Client: What surface does this antibody Fv cover on its target, a HIT domain-containing protein from Candidatus Nealsonbacteria?

Target: MKKGFVNLKNARRGEYSKVIEEIQKTGKCPFCKENFKYHKKPIYKRRGSWLLTNNSWPYKNSETHLIILGEEHKENFSEITSKDLEAIRFLANWAIKKFKIKGGAVATRFGDTNYTGASVSHIHFHIISPQKKRSVNFPIG

Starting binder: VH: QVQLQESGPGLVAPSQSLSITCTVSGFSLKYSIINWVRQPPGKGLEWLGMITAGGTTYYNSALKSRLSISKDNSKSQVFLKMNSLHTDDTARYYCAREWAYIFAYWGQGTTLTVSS VL: DIVLTQSPASLSASVGETVTITCRASGNVDYALAWYQQKQGKSPQLLVYSIANLEDGVPSRFSGSGSGTQYSLKINSLQPEDFGSYYCQHASPSSTTFGGGTKLEIK

Here is the predicted structure of the unmutated complex.
């Protein structure tokens, strides 16, 4: 059986550390298109048309790195409705309580991927909290 | 609002072919994974196959030789085709939207009766 | 392909009882294990996802648990509306499978 994505063999799974670096470098999101089918982290909570899960490839120096993903394909922030924001707020607060996050950032990239450096046109929200006395880079471009 | 609706011929003779259409609304089929599931009367759910957002198809291995799934993104339609029908193909046929391995949205199903 | 073996196939119970339905997997399901309820004449409805997480609107008397190859759906204090059929489900990148189902009937 084959994947719709790029990976047809188990050998490619064994190189995930290099894939993670390439995804971060190119801006590809592991949850976009066919990539989500290889996600091995739980779905912690769903609300409306959104869900909360782990980022399988957390940024350097993060203590916690979660992703809020929408079912609807939206690319620009103007497409995010009040209902979407309520769901995103709920999931972020649920995550803060569940994972005992003392402080962090909620961040998203939107719009033209040529400006953001992301390979993913599907908007999604990061929840990131750093390791003690460390900082986490969130590149744009 | 997310909706899926199956339509098919209802009654078909053995050895003929079947085509069932799943018409979707309230979401983009282009970015969605659609599964087909059937349920014979009084029995359990049986997965038939799926079509990914990119158009790749996967099938239940026991039925693969008789199944074909395709879609038309512009019409918001997914098609299930089954050849060489038997009476034990009599079932209610569902399409369901998969998101993150979860089938949260199902059609109402359409009944296929295979009878001479 | 992963095979899900669900037991029991049928179960009679009274309102107020607690029941447990089990689902044994032939291999690793990671977190992709869900439970569905199907009331007679209706489409299946999602109850539990990622082993133990309740879908919004599902009563808290439902709970999922398990690890490795053994998974369970527990229904505390059965209500009349809980009678129907229950299915566990696993999805992988290339396939989906359902357990054989459990028909829960009023005694």
């Amino acid at each position: 059986m084959k994947k719709g994505f790029v990976n047809l063999k188990n050998a490619r799974r064994g190189e995930y550390s290099k894939v993670i670096e390439e995804i971060q470098k190119t801006g590809k999101c592991p949850f976009c298109k066919e990539n989500f089918k290889y996600h091995k982290k739980p779905i912690y909570k769903r609300r409306g048309s959104w869900l909360l899960t782990n980022n399988s490839w957390p940024y350097k120096n993060s203590e916690t790195h979660l992703i809020i993903l929408g079912e609807e394909h939206k690319e620009n922030f103007s497409e995010i409705t009040s209902k979407d924001l309520e769901a995103i707020r709920f999931l972020a607060n649920w995550a803060i309580k569940k994972f005992k996050i003392k402080g962090g950032a909620v961040a998203t990239r939107f719009g033209d991927t040529n400006y953001t450096g992301a390979s993913v046109s599907h908007i999604h929200f990061h929840i990131i909290s750093p390791q003690k006395k460390r900082s986490v880079n969130f590149p744009i471009g | 609002q997310v909706q899926l609706q199956e339509s098919g011929p209802g009654l078909v003779a053995p050895s003929q072919s079947l085509s069932i259409t799943c018409t979707v609304s309230g979401f983009s089929l282009k970015y969605s994974i659609i599964n087909w599931v059937r349920q014979p009367p009084g029995k359990g759910l049986e997965w038939l196959g799926m079509i990914t957002a990119g158009g790749t198809t996967y099938y239940n291995s026991a039925l693969k030789s008789r199944l074909s799934i395709s879609k038309d993104n512009s019409k918001s339609q997914v098609f299930l085709k089954m050849n060489s029908l038997h009476t034990d193909d009599t079932a209610r046929y569902y399409c369901a939207r998969e998101w993150a391995y979860i089938f949260a949205y199902w059609g109402q199903g359409t009944t296929l009766t295979v009878s001479s | 392909d992963i095979v899900l073996t669900q037991s029991p196939a049928s179960l009679s119970a009274s309102v107020g009882e607690t029941v447990t339905i089990t689902c044994r997997a032939s291999g690793n399901v990671d977190y992709a294990l869900a439970w569905y309820q199907q009331k007679q004449g209706k489409s299946p409805q999602l109850l539990v996802y990622s082993i133990a997480n309740l879908e919004d609107g599902v009563p808290s008397r439902f709970s999922g648990s398990g690890s490795g190859t053994q998974y369970s759906l527990k229904i505390n204090s059965l209500q009349p509306e809980d009678f129907g059929s229950y299915y566990c489900q696993h999805a992988s990148p290339s396939s989906t499978t359902f357990g054989g189902g459990t028909k829960l009937e009023i005694k």

Consultant: A hydrophobic patch and an exposed strand edge, ringed by charged side chains. All structures and binding effects here are computed, not measured. HC and LC mark the binder's heavy and light chains, each numbered sequentially.

Client: What would you anticipate from tyrosine in place of LC Ser50 and glutamate in place of LC Asp56?

Consultant: A steep predicted decline, with no reliable pose. LC Ser50 starts out hydrogen-bonded to the target's Ile43 backbone, and LC Asp56 pairs with target Lys45 and Arg47. Glutamate keeps the charge, so I suspect tyrosine's bulk.

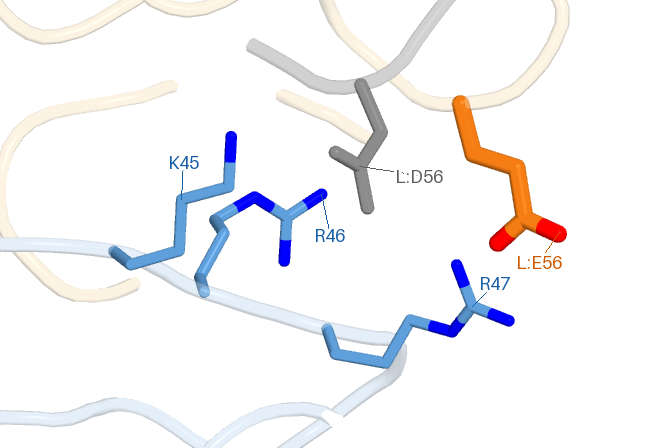
Glutamate in place of LC Asp56 near target Lys45, Arg46 and Arg47, with the old side chain gray, the new orange and the target blue. Throughout, dashed lines are the polar contacts of just the one model drawn; the text counts only contacts that most of the models share.

Client: Better, worse or tie: valine in place of HC Ile33, phenylalanine in place of HC Tyr58 and glutamate in place of HC Ile102?

Consultant: Far worse in prediction, with no convincing placement. Of the original residues, only HC Ile102 even grazes the target, at Arg46, so the contacts leave this unexplained.

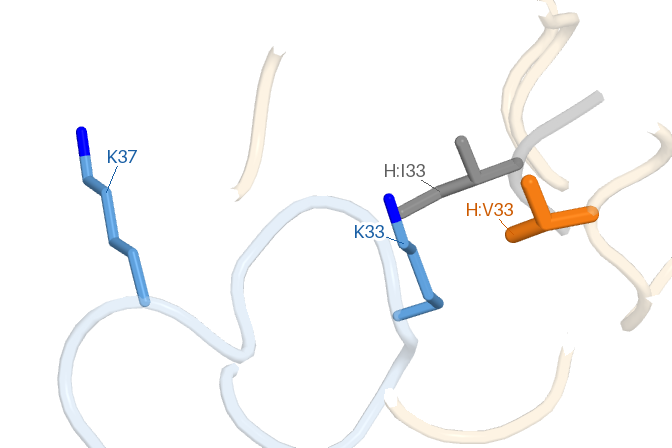
Valine in place of HC Ile33, near target Lys33 and Lys37.

Client: Does the binder stick better with tyrosine in place of HC Trp99, tryptophan in place of LC Tyr49 and glutamine in place of LC Ser50?

Consultant: No, predicted binding is much worse and the pose uncertain. HC Trp99 normally covers target Leu51 and Leu69, while both LC residues hydrogen-bond to the strand's backbone. Two anchors may be disturbed together.

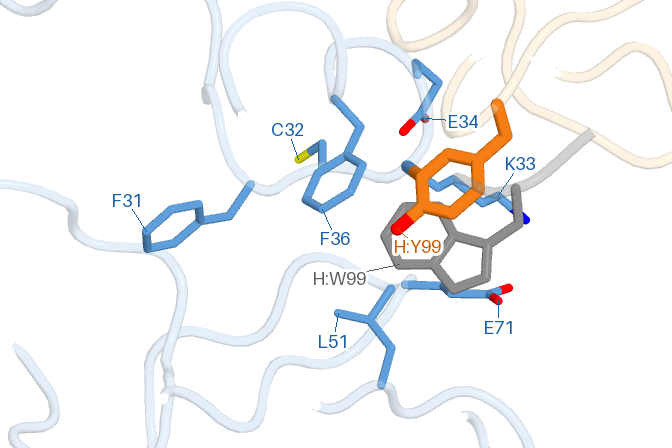
Tyrosine in place of HC Trp99, near target Phe36, Leu51 and Glu71.

Client: How does threonine in place of LC Tyr49 stack up against the running best?

Consultant: It is predicted to fall behind. Tyrosine lies against target Ile43, Lys45 and Arg46 and bonds to the Arg46 backbone. Threonine bonds to the Ile43 backbone instead, which probably cannot repay the lost ring.

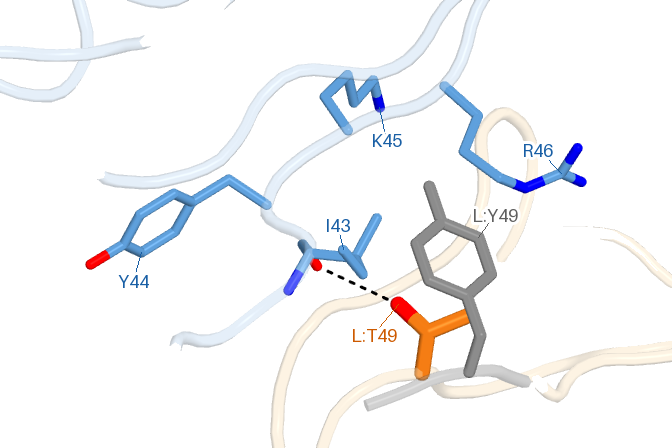
Threonine in place of LC Tyr49, beside target Ile43 through Arg46.

Client: How does serine in place of HC Gly26 alter recognition?

Consultant: Predicted recognition is essentially unchanged. Neither residue makes lasting contact with the target, and the starting design remains the running best.

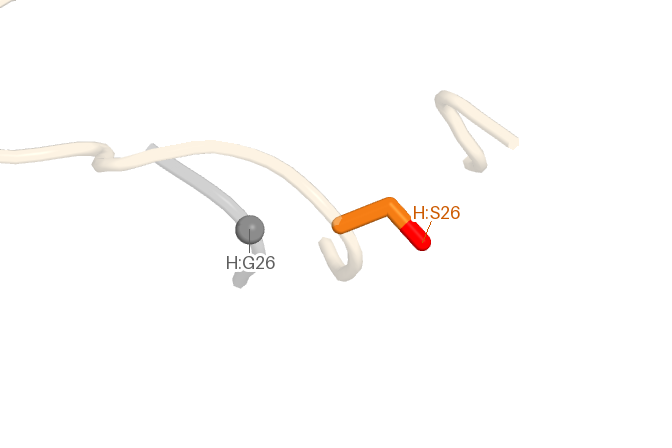
Serine in place of HC Gly26, with no target residue nearby.

Client: What would you expect from lysine in place of HC Arg97?

Consultant: A predicted improvement, which carries forward. Lysine keeps the salt bridge to target Glu71 but no longer rests against it. HC Ser32 gains a hydrogen bond to that glutamate, and HC Tyr31 reaches target Glu72. The slimmer cation may let its neighbours settle closer.

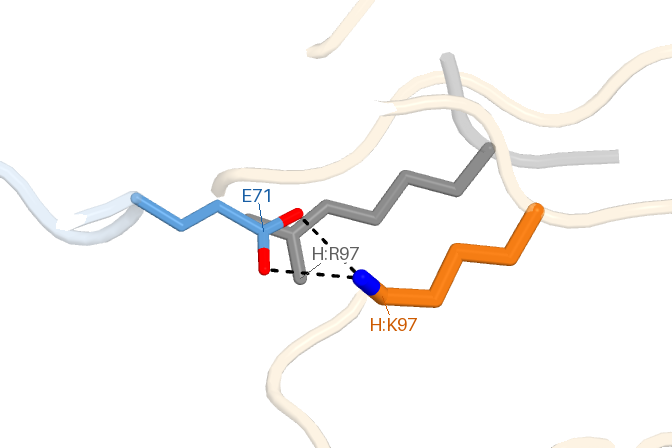
Lysine in place of HC Arg97, beside target Glu71.

Client: How would you tag valine in place of HC Ile33, histidine in place of HC Gly54 and phenylalanine in place of HC Trp99?

Consultant: Better, as modelled, and all three are kept. Histidine adds contact with target Lys28 and Cys32. Phenylalanine covers less than tryptophan but retains target Leu51 and Leu69, while valine keeps target Lys33 and releases Glu34. Histidine's reach may help, though no substitution is isolated.

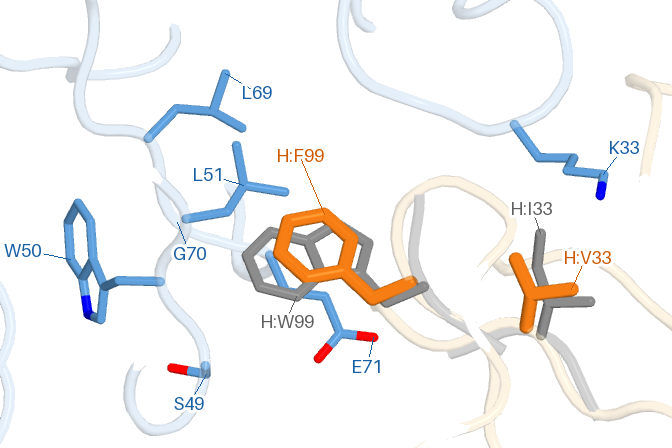
Phenylalanine in place of HC Trp99 and valine in place of HC Ile33, near target Lys33, Leu51 and Leu69.

Client: Do glycine in place of HC Ser32 and methionine in place of HC Ile102 help?

Consultant: No, computed binding drops sharply. Glycine has no hydroxyl to bond with target Glu71, and methionine keeps target Ile43 but loses Arg46. HC His54 also loses its contacts. Any of these losses could contribute.

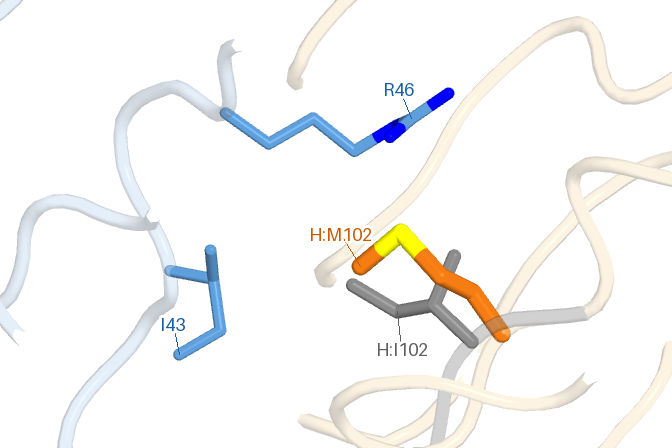
Methionine in place of HC Ile102, near target Ile43 and Arg46.

Client: Where do leucine in place of HC Ala100 and serine in place of LC Asn53 leave the design?

Consultant: Ahead in prediction, as the new running best. Leucine keeps target Phe36 and trades Ile43 for Leu51, plausibly filling the hydrophobic patch better. Serine gives up target Tyr44 but preserves the hydrogen bond to the Ile43 backbone. Their contributions cannot be separated.

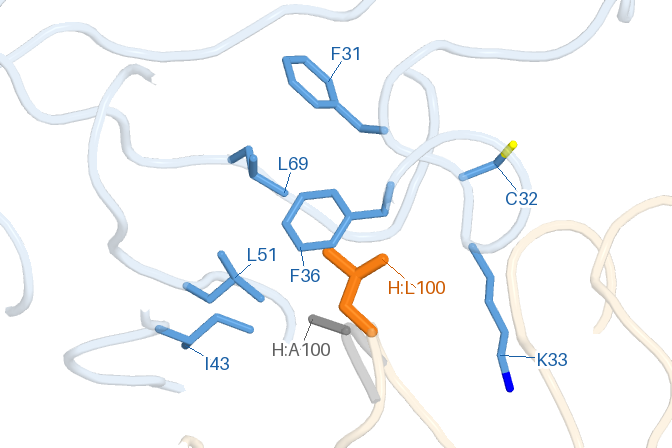
Leucine in place of HC Ala100, near target Phe36, Ile43 and Leu51.

Client: What happens to recognition with phenylalanine in place of LC Tyr31, arginine in place of LC Ser50 and glycine in place of LC Ser92?

Consultant: It is predicted to worsen greatly, leaving no trustworthy pose. The original residues touch target Lys40 through Ile43, plus Lys33. Arginine may be too large and too positive for this lysine-rich stretch.

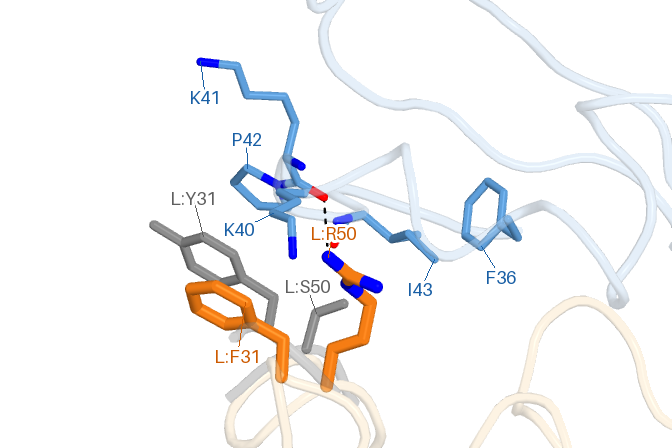
Arginine in place of LC Ser50 and phenylalanine in place of LC Tyr31, near target Lys40 through Ile43.

Client: What do you anticipate from asparagine in place of HC Thr52, proline in place of HC Tyr105 and phenylalanine in place of LC Tyr31?

Consultant: A predicted decline. Asparagine still hydrogen-bonds to target Glu34 but loses threonine's packing, and proline forfeits a hydrogen bond to target Arg46. Phenylalanine keeps tyrosine's contacts, making it the least likely cause.

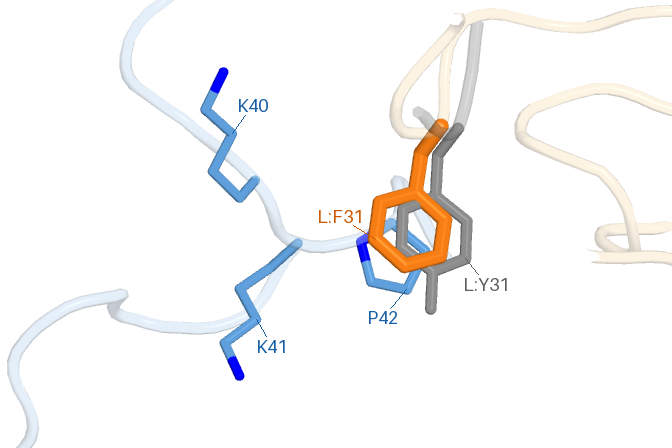
Phenylalanine in place of LC Tyr31, beside target Lys40, Lys41 and Pro42.

Client: Better, worse or tie for valine in place of LC Ser53?

Consultant: Worse, by the prediction. Valine leans on target Tyr44, but its side chain cannot hydrogen-bond to the Ile43 backbone as serine and asparagine do. This step suggests the bond matters more than the packing.

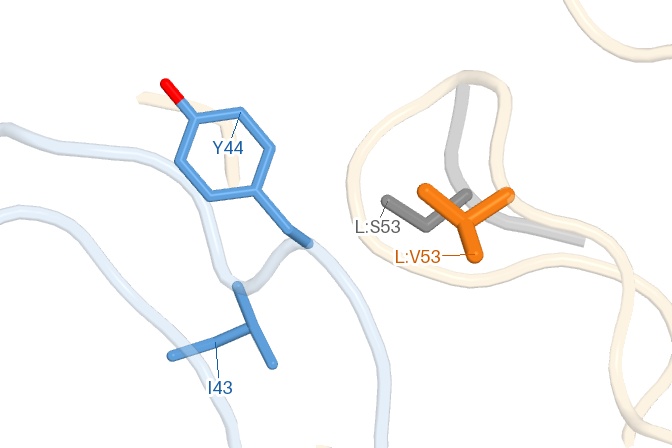
Valine in place of LC Ser53, beside target Ile43 and Tyr44.

Client: Does binding improve with isoleucine in place of HC Val33, phenylalanine in place of HC Tyr105 and arginine in place of LC Ser50?

Consultant: No, it is expected to be far weaker, and no dependable pose emerges. Phenylalanine lacks the hydroxyl for bonding to target Arg46, and arginine may crowd target Pro42 and Ile43. Isoleucine, tolerated earlier, seems less suspect.

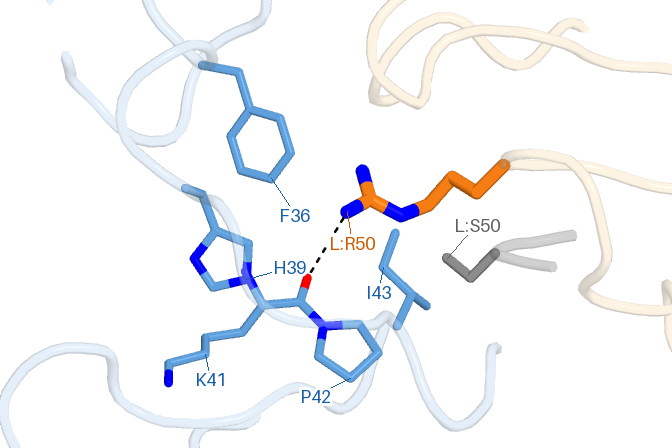
Arginine in place of LC Ser50, near target Lys41, Pro42 and Ile43.

Client: How do histidine in place of HC Tyr58, asparagine in place of LC Asp30 and aspartate in place of LC Tyr31 compare with the running best?

Consultant: Far behind, as computed. Asparagine loses the salt bridge to target Lys40, and aspartate retains only Pro42 of tyrosine's partners, so moving the charge along apparently replaces neither bridge nor ring. Histidine loses just a glancing contact with target Glu34.

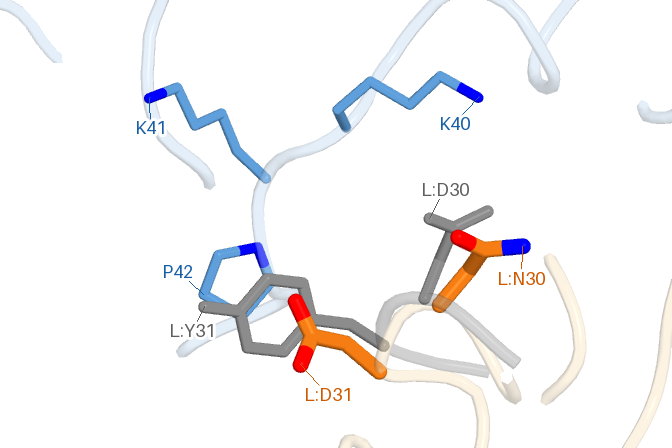
Aspartate in place of LC Tyr31 and asparagine in place of LC Asp30, near target Lys40 through Pro42.

Client: How does recognition change with tryptophan in place of HC Phe99, phenylalanine in place of HC Leu100 and threonine in place of LC Ser53?

Consultant: Modelled recognition worsens greatly. Both rings still reach the hydrophobic patch, but the binder shifts. Threonine misses the bond to target Ile43, and HC Ser32 loses target Glu71. Since tryptophan fits earlier beside alanine, combined bulk may be the trouble.

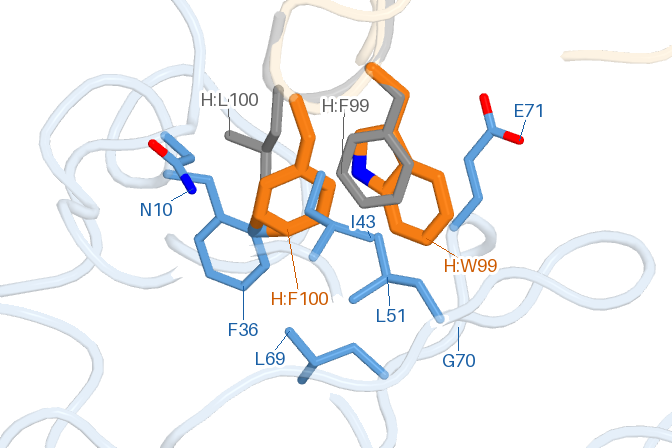
Tryptophan in place of HC Phe99 and phenylalanine in place of HC Leu100 near target Phe36, Leu51 and Leu69, with the old binder overlaid on the new pose.

Client: Which design comes out best overall?

Consultant: The one with HC Val33, His54, Lys97, Phe99 and Leu100, plus LC Ser53. It is predicted to bind far better than the start.

Its sequence: VH: QVQLQESGPGLVAPSQSLSITCTVSGFSLKYSVINWVRQPPGKGLEWLGMITAHGTTYYNSALKSRLSISKDNSKSQVFLKMNSLHTDDTARYYCAKEFLYIFAYWGQGTTLTVSS VL: DIVLTQSPASLSASVGETVTITCRASGNVDYALAWYQQKQGKSPQLLVYSIASLEDGVPSRFSGSGSGTQYSLKINSLQPEDFGSYYCQHASPSSTTFGGGTKLEIK

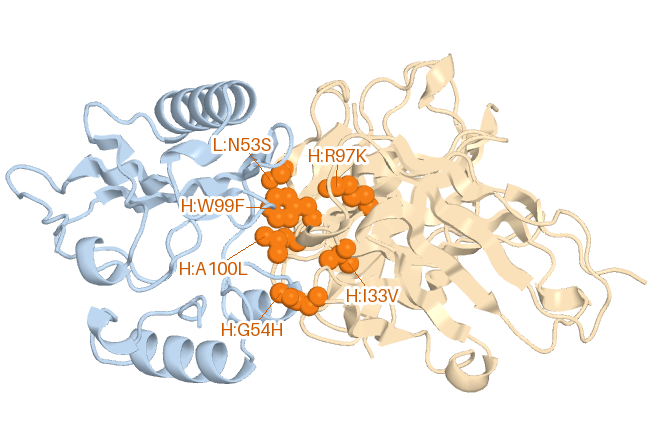
The final complex, target pale blue and binder pale orange, with changed side chains as orange spheres.

Client: So what does this target want from a binder?

Consultant: The predictions favor an aromatic at HC 99 and a medium-sized hydrophobe at HC 100, over target Phe36, Leu51 and Leu69. Along the strand from target Ile43 to Arg46, they favor LC Tyr49 and small hydrogen-bonding residues at LC 50 and 53.

Around the rim they favor complementary partners: HC Lys97 and Ser32 for target Glu71, HC Thr52 for target Glu34, HC Ile102 and Tyr105 for target Arg46, and LC Asp30 with a ring at LC 31 for target Lys40 through Pro42.

Avoid stripping those polar bonds, enlarging HC 99 and 100 together, or adding bulk at LC 50. Every larger residue tried at LC 50 accompanies a lost pose, though always alongside other substitutions.